Engineer: A tryptophan on a strand, with helices nearby, marks this site on a TIR domain-containing protein from Ktedonobacterales. The binder is a nanobody, numbered sequentially.

Target: MAESPLDVFISYSHKDKVLRDGLSTALSNLQRQNIIHTWYDGDLVPGSEWQKILMHKLTTAHIILLLISADFIASDFCYSKEMGIALERHHKGEACVIPILLRPCDWKGAPFSELQIIPENNKAITKWADRDEAFTEVTNGIRKSIAEFKSRQSRS

Starting nanobody: EVQLVESGGGLVQPGGSLRLSCAASGRTSGIEIMGWFRQAPGKGRELVASIDVRTGATYYPDSVEGRFTISRDNAKRMVYLQMNSLRAEDTAVYYCAAFVQTPDGEPYFYWGQGTQVTVSS

The predicted pose of the binder on its target:
């Protein structure tokens, strides 16, 4: 059955671009299968026009990935109204917000801290002996969230 | 390079309607979002409507919700803004814009030259 891909909004610190690129490679099978369409926000360009386009993407995304590191926590986005909107949409079931722990950091008390973080057991991607295994764990988590999101959309 | 050409601006009385058009040409395959921004004298540009060119999903800020409608014709590479119930406060230069994200994730905007909309009693 041919379905439209889910829109995936990926928020990260520009300082994590290498790890973001690793995740993008790990997601390539989902992209080639037309399961997801990804859009990246690396917090690179402040400006009012960019902020409005960010709001468009954020309000229409189905999956919202937060790539967590100390640099992400330090970013303006992490404590922004935009983060609040993402979390509100998650609690309403309109989107699925998934924090992904890239590098070890103190994320307790952050706005997303009550959500389930992947990989499991709070093991940051950079702490895995095999990076491919870490990204496979993340991809499996994303597939599960996609299935759960689609299941919710089919219920009345 | 993407080129955007607006048309349809003009003088209209309060309560009236106008339809703006934006023709896109050039290397348009990478465009994610097209939209309309406006700029009144002495003010910054503000978004009034945007549309995802792939999905058709739209976004409107609260100030224009219900009065403006953005639409597209991908085959003709056109985007339209239907403006109804126009008010003096809508007087501005209206710009068509296209948003592209490079493979590296860098944001990039293309802008048209603008078309004047004047709402005057």
């Amino acid at each position: 059955m041919a379905e439209s891909p889910l829109d995936v909004f990926i928020s990260y610190s520009h300082k994590d671009k290498v790890l973001r690129d690793g995740l993008s490679t790990a997601l390539s099978n989902l992209q080639r299968q037309n399961i997801i369409h990804t859009w990246y926000d690396g917090d690179l360009v402040p400006g009012s026009e960019w902020q409005k386009i960010l709001m468009h993407k954020l309000t229409t995304a189905h999956i919202i990935l937060l790539l967590i590191s100390a640099d992400f926590i330090a970013s303006d986005f992490c404590y922004s109204k935009e983060m609040g909107i993402a979390l509100e949409r998650h609690h309403k079931g309109e989107a699925c917000v998934i924090p992904i722990l890239l590098r070890p950091c103190d994320w307790k008390g952050a706005p997303f801290s009550e959500l389930q973080i992947i990989p499991e057991n709070n093991k940051a991607i950079t702490k895995w002996a095999d990076r491919d295994e870490a990204f496979t764990e993340v991809t499996n988590g994303i597939r599960k969230s996609i299935a759960e999101f689609k299941s919710r959309q089919s219920r009345s | 390079e993407v080129q955007l050409v607006e048309s349809g601006g003009g003088l209209v009385q309060p309560g009236g309607s106008l339809r703006l058009s934006c023709a896109a040409s050039g290397r348009t395959s990478g465009i994610e979002i097209m939209g309309w921004f406006r700029q009144a004298p002495g003010k910054g540009r503000e978004l009034v409507a945007s549309i995802d060119v792939r999905t058709g999903a739209t976004y409107y800020p609260d100030s224009v919700e219900g009065r403006f409608t953005i639409s597209r014709d991908n085959a003709k590479r056109m985007v339209y803004l239907q403006m109804n119930s126009l008010r003096a406060e809508d007087t501005a230069v209206y710009y068509c814009a296209a948003f592209v994200q490079t493979p590296d994730g860098e944001p990039y905007f293309y802008w048209g030259q603008g078309t004047q909309v004047t709402v005057s009693s």

Analyst: All structures and outcomes here are computed, and none has been checked by experiment.

Engineer: The first step is G105D, in CDR3. How does it fare?

Analyst: It ranks about level with the start and is not kept. Glycine has no steady contact, while aspartate hydrogen-bonds to target Y12, lies against Y12 and Y40, and forms a salt bridge with R20. Binder Q101 loses its packing against Y40, which may offset the gain.

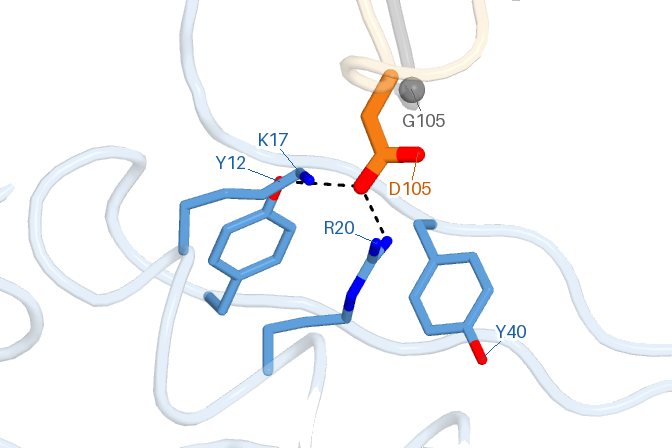
G105D near target Y12, K17, R20 and Y40, with the old side chain gray, the new one orange and target residues blue. Here and below, any dashes link polar atoms that lie close in one sampled model; the text follows the consensus of the predictions, so the two can differ.

Engineer: What about S50T in CDR2 together with F99H in CDR3?

Analyst: The pair scores far below the start. Threonine keeps serine's hydrogen bond to target H56 and adds packing. Histidine retains target W39 and I53 but loses W50, and the salt bridge from binder E32 to target K57 goes. A polar ring may suit this hydrophobic patch poorly, but neither change is isolated.

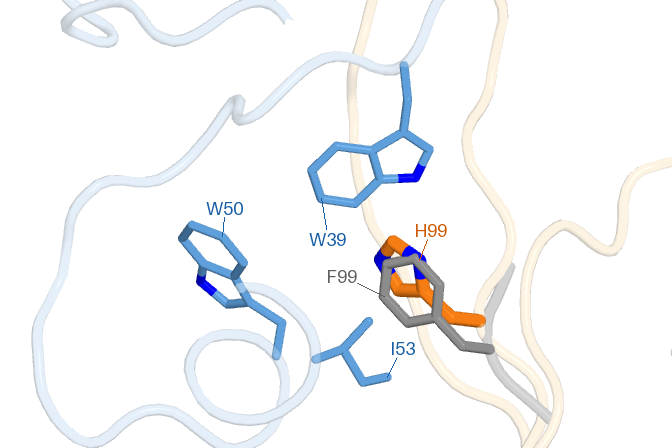
F99H with target W39, W50 and I53.

Engineer: And I51L, in CDR2?

Analyst: It ranks lower. Both side chains only graze target H56, so the contacts don't explain the drop.

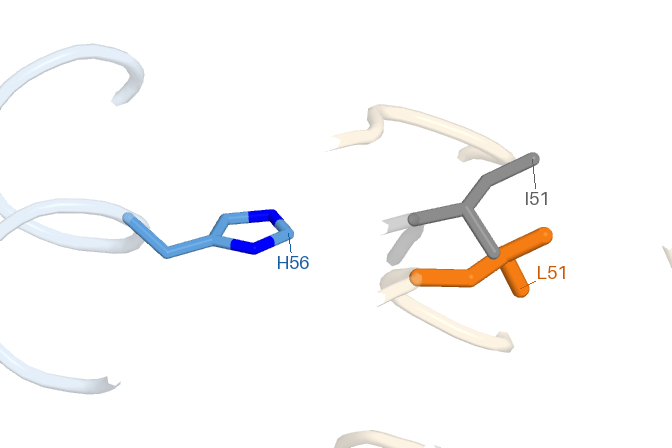
I51L beside target H56.

Engineer: What does E32D do in CDR1?

Analyst: The ranking is essentially unchanged, and the start remains the current lead. The shorter acid loses the hydrogen bond to target H37 but keeps the salt bridge with K57, so that hydrogen bond seems dispensable.

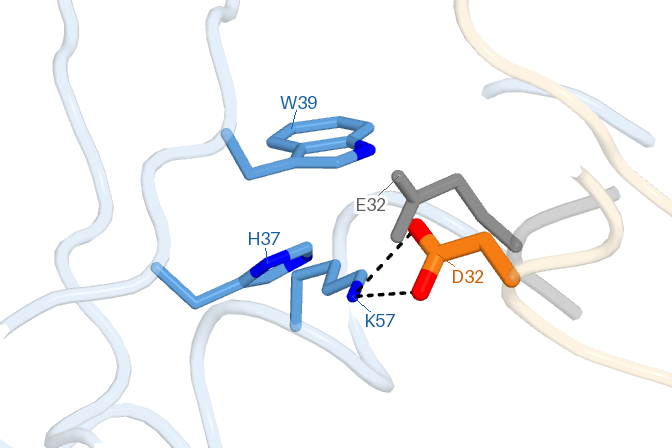
E32D with target H37, W39 and K57.

Engineer: Next door, I33F?

Analyst: That scores below the current lead. Isoleucine nestles against target I53, H56 and K57. Phenylalanine loses H56, and binder E32 loses its salt bridge. The larger, flat ring may fit this stretch of helix less well.

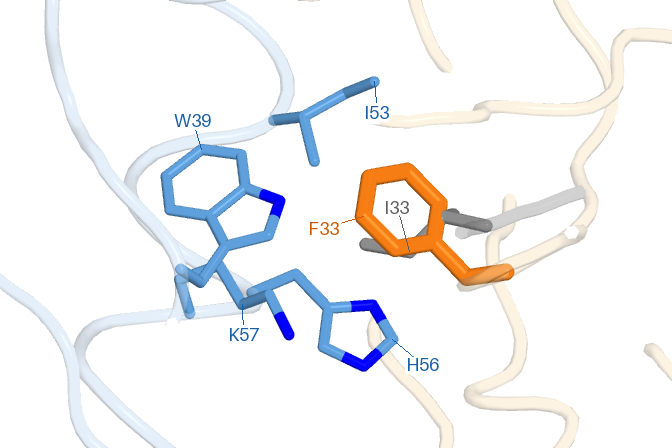
I33F with target W39, I53, H56 and K57.

Engineer: How does A57T in CDR2 compare?

Analyst: It ranks higher and becomes the current lead. Alanine hydrogen-bonds to target H56 through its backbone. Threonine keeps that bond, adds a second to H56 and rests against target T60. Its hydroxyl and methyl plausibly serve one neighbor each.

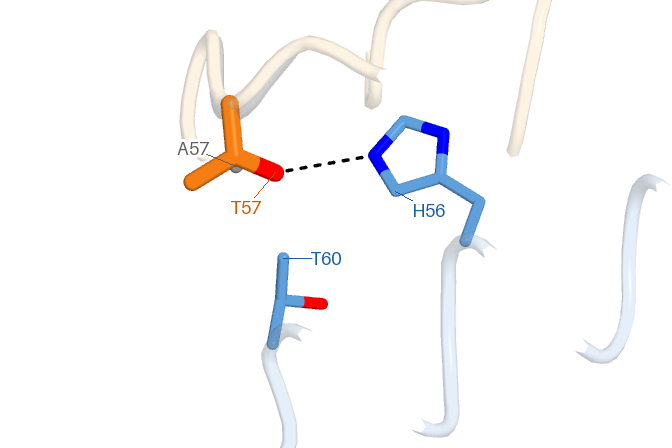
A57T with target H56 and T60.

Engineer: With T57 in place, what about D52T in CDR2?

Analyst: It comes out about even and is not adopted. Aspartate's salt bridge to target K57 gives way to packing against W39 and a hydrogen bond to H56. Binder E32 also loses K57, but it and binder I33 pick up target W39. The new contacts appear to compensate.

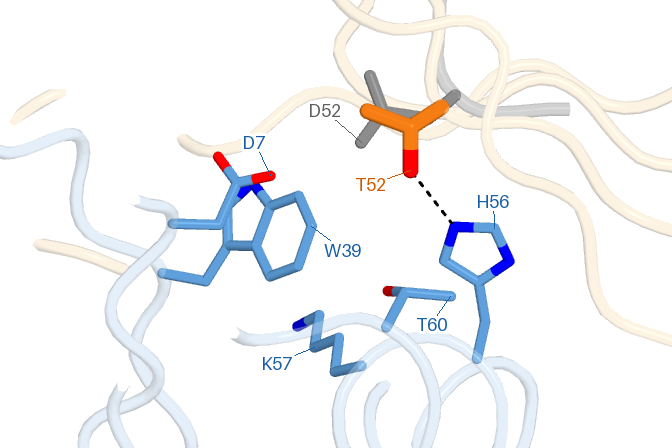
D52T with target D7, W39, H56, K57 and T60.

Engineer: And F109W, in CDR3?

Analyst: This one ranks lower. Phenylalanine touches target E49, W50 and I53, whereas tryptophan trades W50 for K52. Framework residues F37 and L47 of the binder lose target E49 and K52 respectively, suggesting that the bigger ring crowds its neighbors.

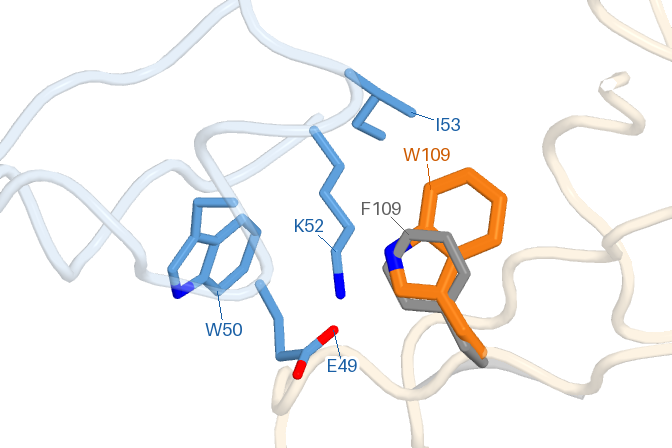
F109W with target E49, W50, K52 and I53.

Engineer: What happens with P107I, in the same loop?

Analyst: There is no real difference in rank, so proline stays. Isoleucine contacts target W39 where proline meets W50. Binder F99 loses both tryptophans and F109 loses target I53, so packing is rearranged without evident benefit.

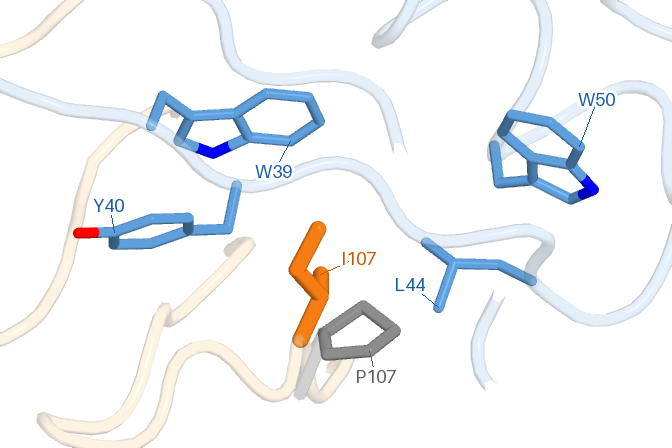
P107I with target W39, Y40, L44 and W50.

Engineer: How about R54V in CDR2?

Analyst: It scores below the current lead. Arginine forms a salt bridge with target D7 and leans on H37, while valine makes no lasting contact. Binder D52 now sits near the like charge of D7, and E32 loses its bridge. Arginine probably balances these acids as well as supplying contacts.

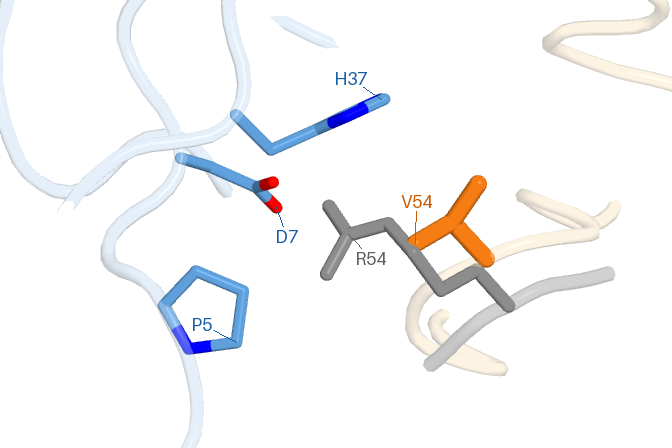
R54V with target P5, D7 and H37.

Engineer: Back in CDR1, I33H?

Analyst: It ranks far lower. Histidine keeps isoleucine's three partners, adds target W39 and hydrogen-bonds to K57, while binder E32 loses its bridge to K57. That bridge also goes with D52T at no net cost, so it is unlikely to explain everything. Enclosing a polar ring may be costly here.

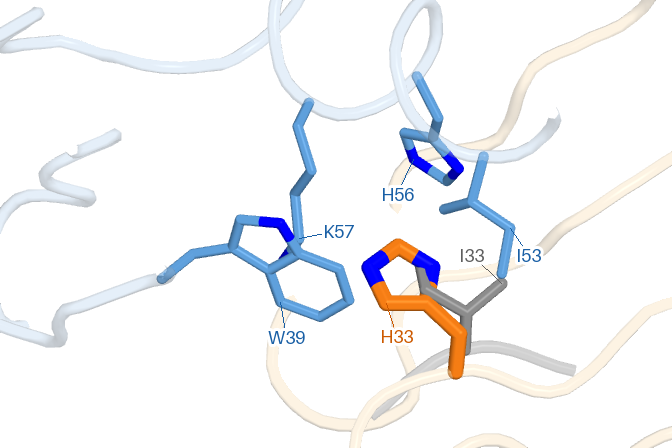
I33H with target W39, I53, H56 and K57.

Engineer: What does S50G do in CDR2?

Analyst: The design ranks lower. Without serine's hydroxyl, the hydrogen bond to target H56 disappears and the nanobody shifts. Binder I33 and T57 lose H56 too, and new contacts with target W50 and K17 don't make up for it. Serine seems to help hold the pose.

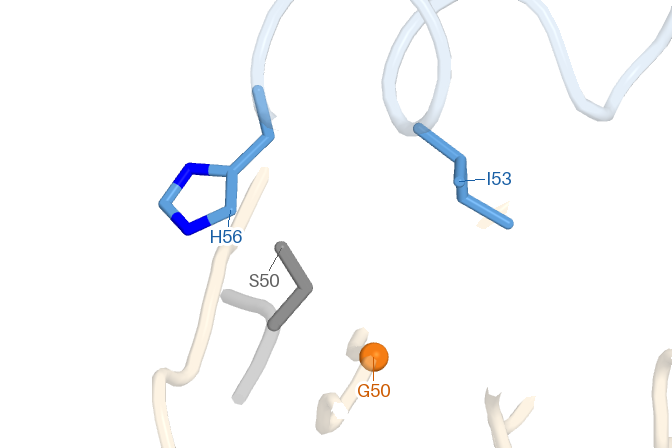
S50G with target I53 and H56.

Engineer: And G105Y, in CDR3?

Analyst: It scores above the current lead and replaces it. Glycine only brushes target R20 and Y40. Tyrosine packs against both and hydrogen-bonds to S24, although binder Q101 loses target W39 and D104 loses a backbone bond to R20. Since aspartate brings no gain here, the broad ring and far-reaching hydroxyl probably matter more than charge.

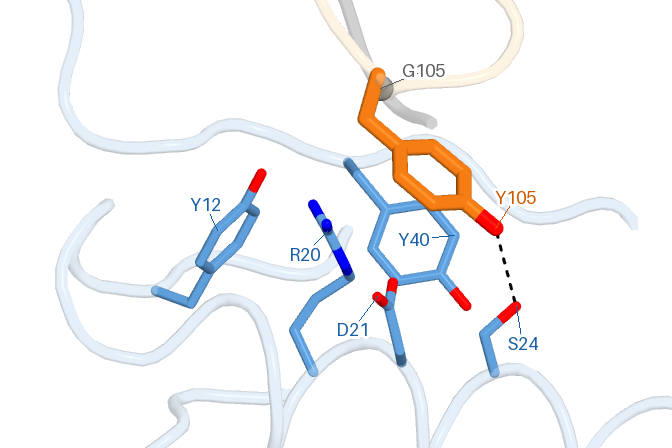
G105Y with target Y12, R20, D21, S24 and Y40.

Engineer: On that design, what about F99V with P107I, both in CDR3?

Analyst: Together they rank higher and are carried forward. Valine keeps target W39 and I53 but gives up W50, and isoleucine again swaps W50 for W39. Binder Q101 regains W39, while E32 and F37 add packing against target H37 and I53. P107I alone is neutral on an earlier lead, so valine may make room for it, but F99V is never isolated.

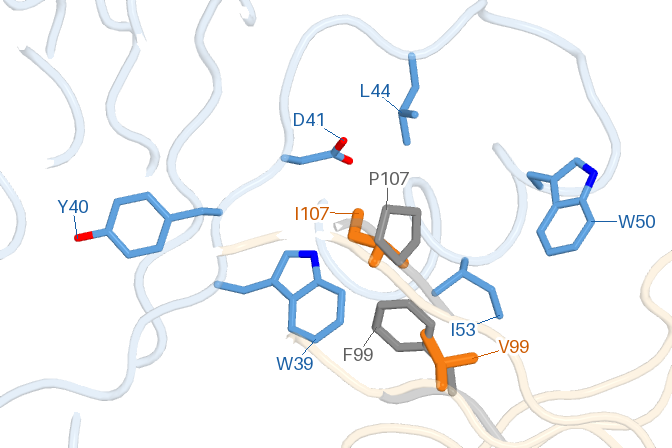
F99V and P107I with target W39, Y40, D41, L44, W50 and I53.

Engineer: How does I33R fare in CDR1?

Analyst: It scores far below the current lead. Arginine touches the same three target residues as isoleucine and hydrogen-bonds to H56, but binder S50 and T57 lose their bonds to that histidine. It also brings positive charge beside target K57. All three replacements suggest that this position prefers a compact, nonpolar side chain.

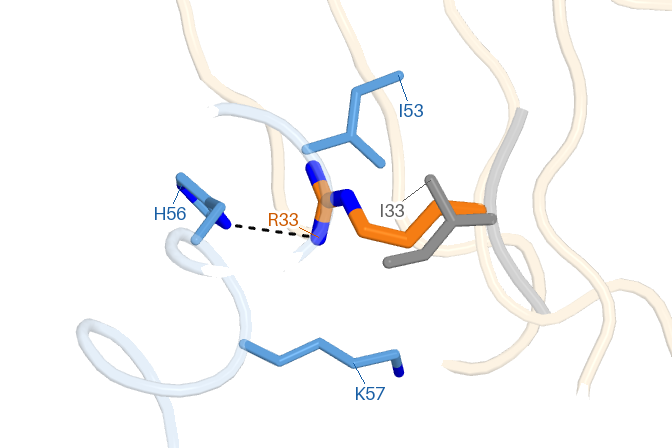
I33R with target I53, H56 and K57.

Engineer: Which design is best overall?

Analyst: The one carrying A57T, F99V, G105Y and P107I. It ranks far higher than the start, and its interface is predicted with confidence.

Final nanobody: EVQLVESGGGLVQPGGSLRLSCAASGRTSGIEIMGWFRQAPGKGRELVASIDVRTGTTYYPDSVEGRFTISRDNAKRMVYLQMNSLRAEDTAVYYCAAVVQTPDYEIYFYWGQGTQVTVSS

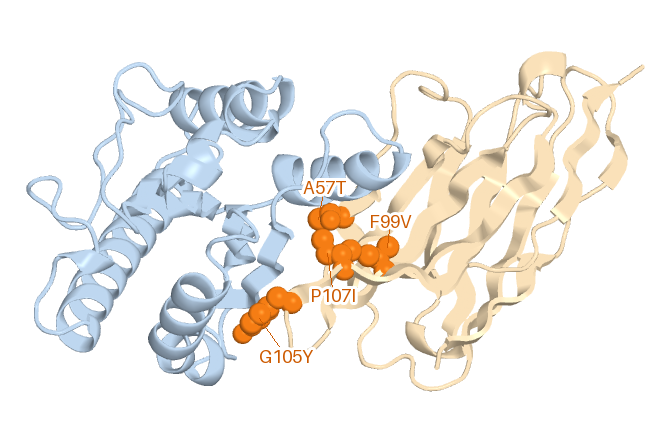
The final complex, with the target pale blue, the binder pale orange and side chains that differ from the start as orange spheres.

Engineer: So what does this target want from a binder?

Analyst: The predictions favor small hydroxyl side chains, binder S50 and T57, hydrogen-bonding to target H56, with compact I33 alongside. Over target W39, W50 and I53 they favor nonpolar packing, supplied by binder V99 and I107 as a pair, plus F109. Binder Y105 covers target R20 and Y40 and reaches S24.

Among the charges, they favor binder R54 opposite target D7. Binder E32 and D52 pair with target K57, though aspartate at 32 or threonine at 52 does about as well. The predictions argue against aromatic or charged replacements at binder 33, removing the hydroxyl at 50, leucine at 51, valine at 54 and tryptophan at 109.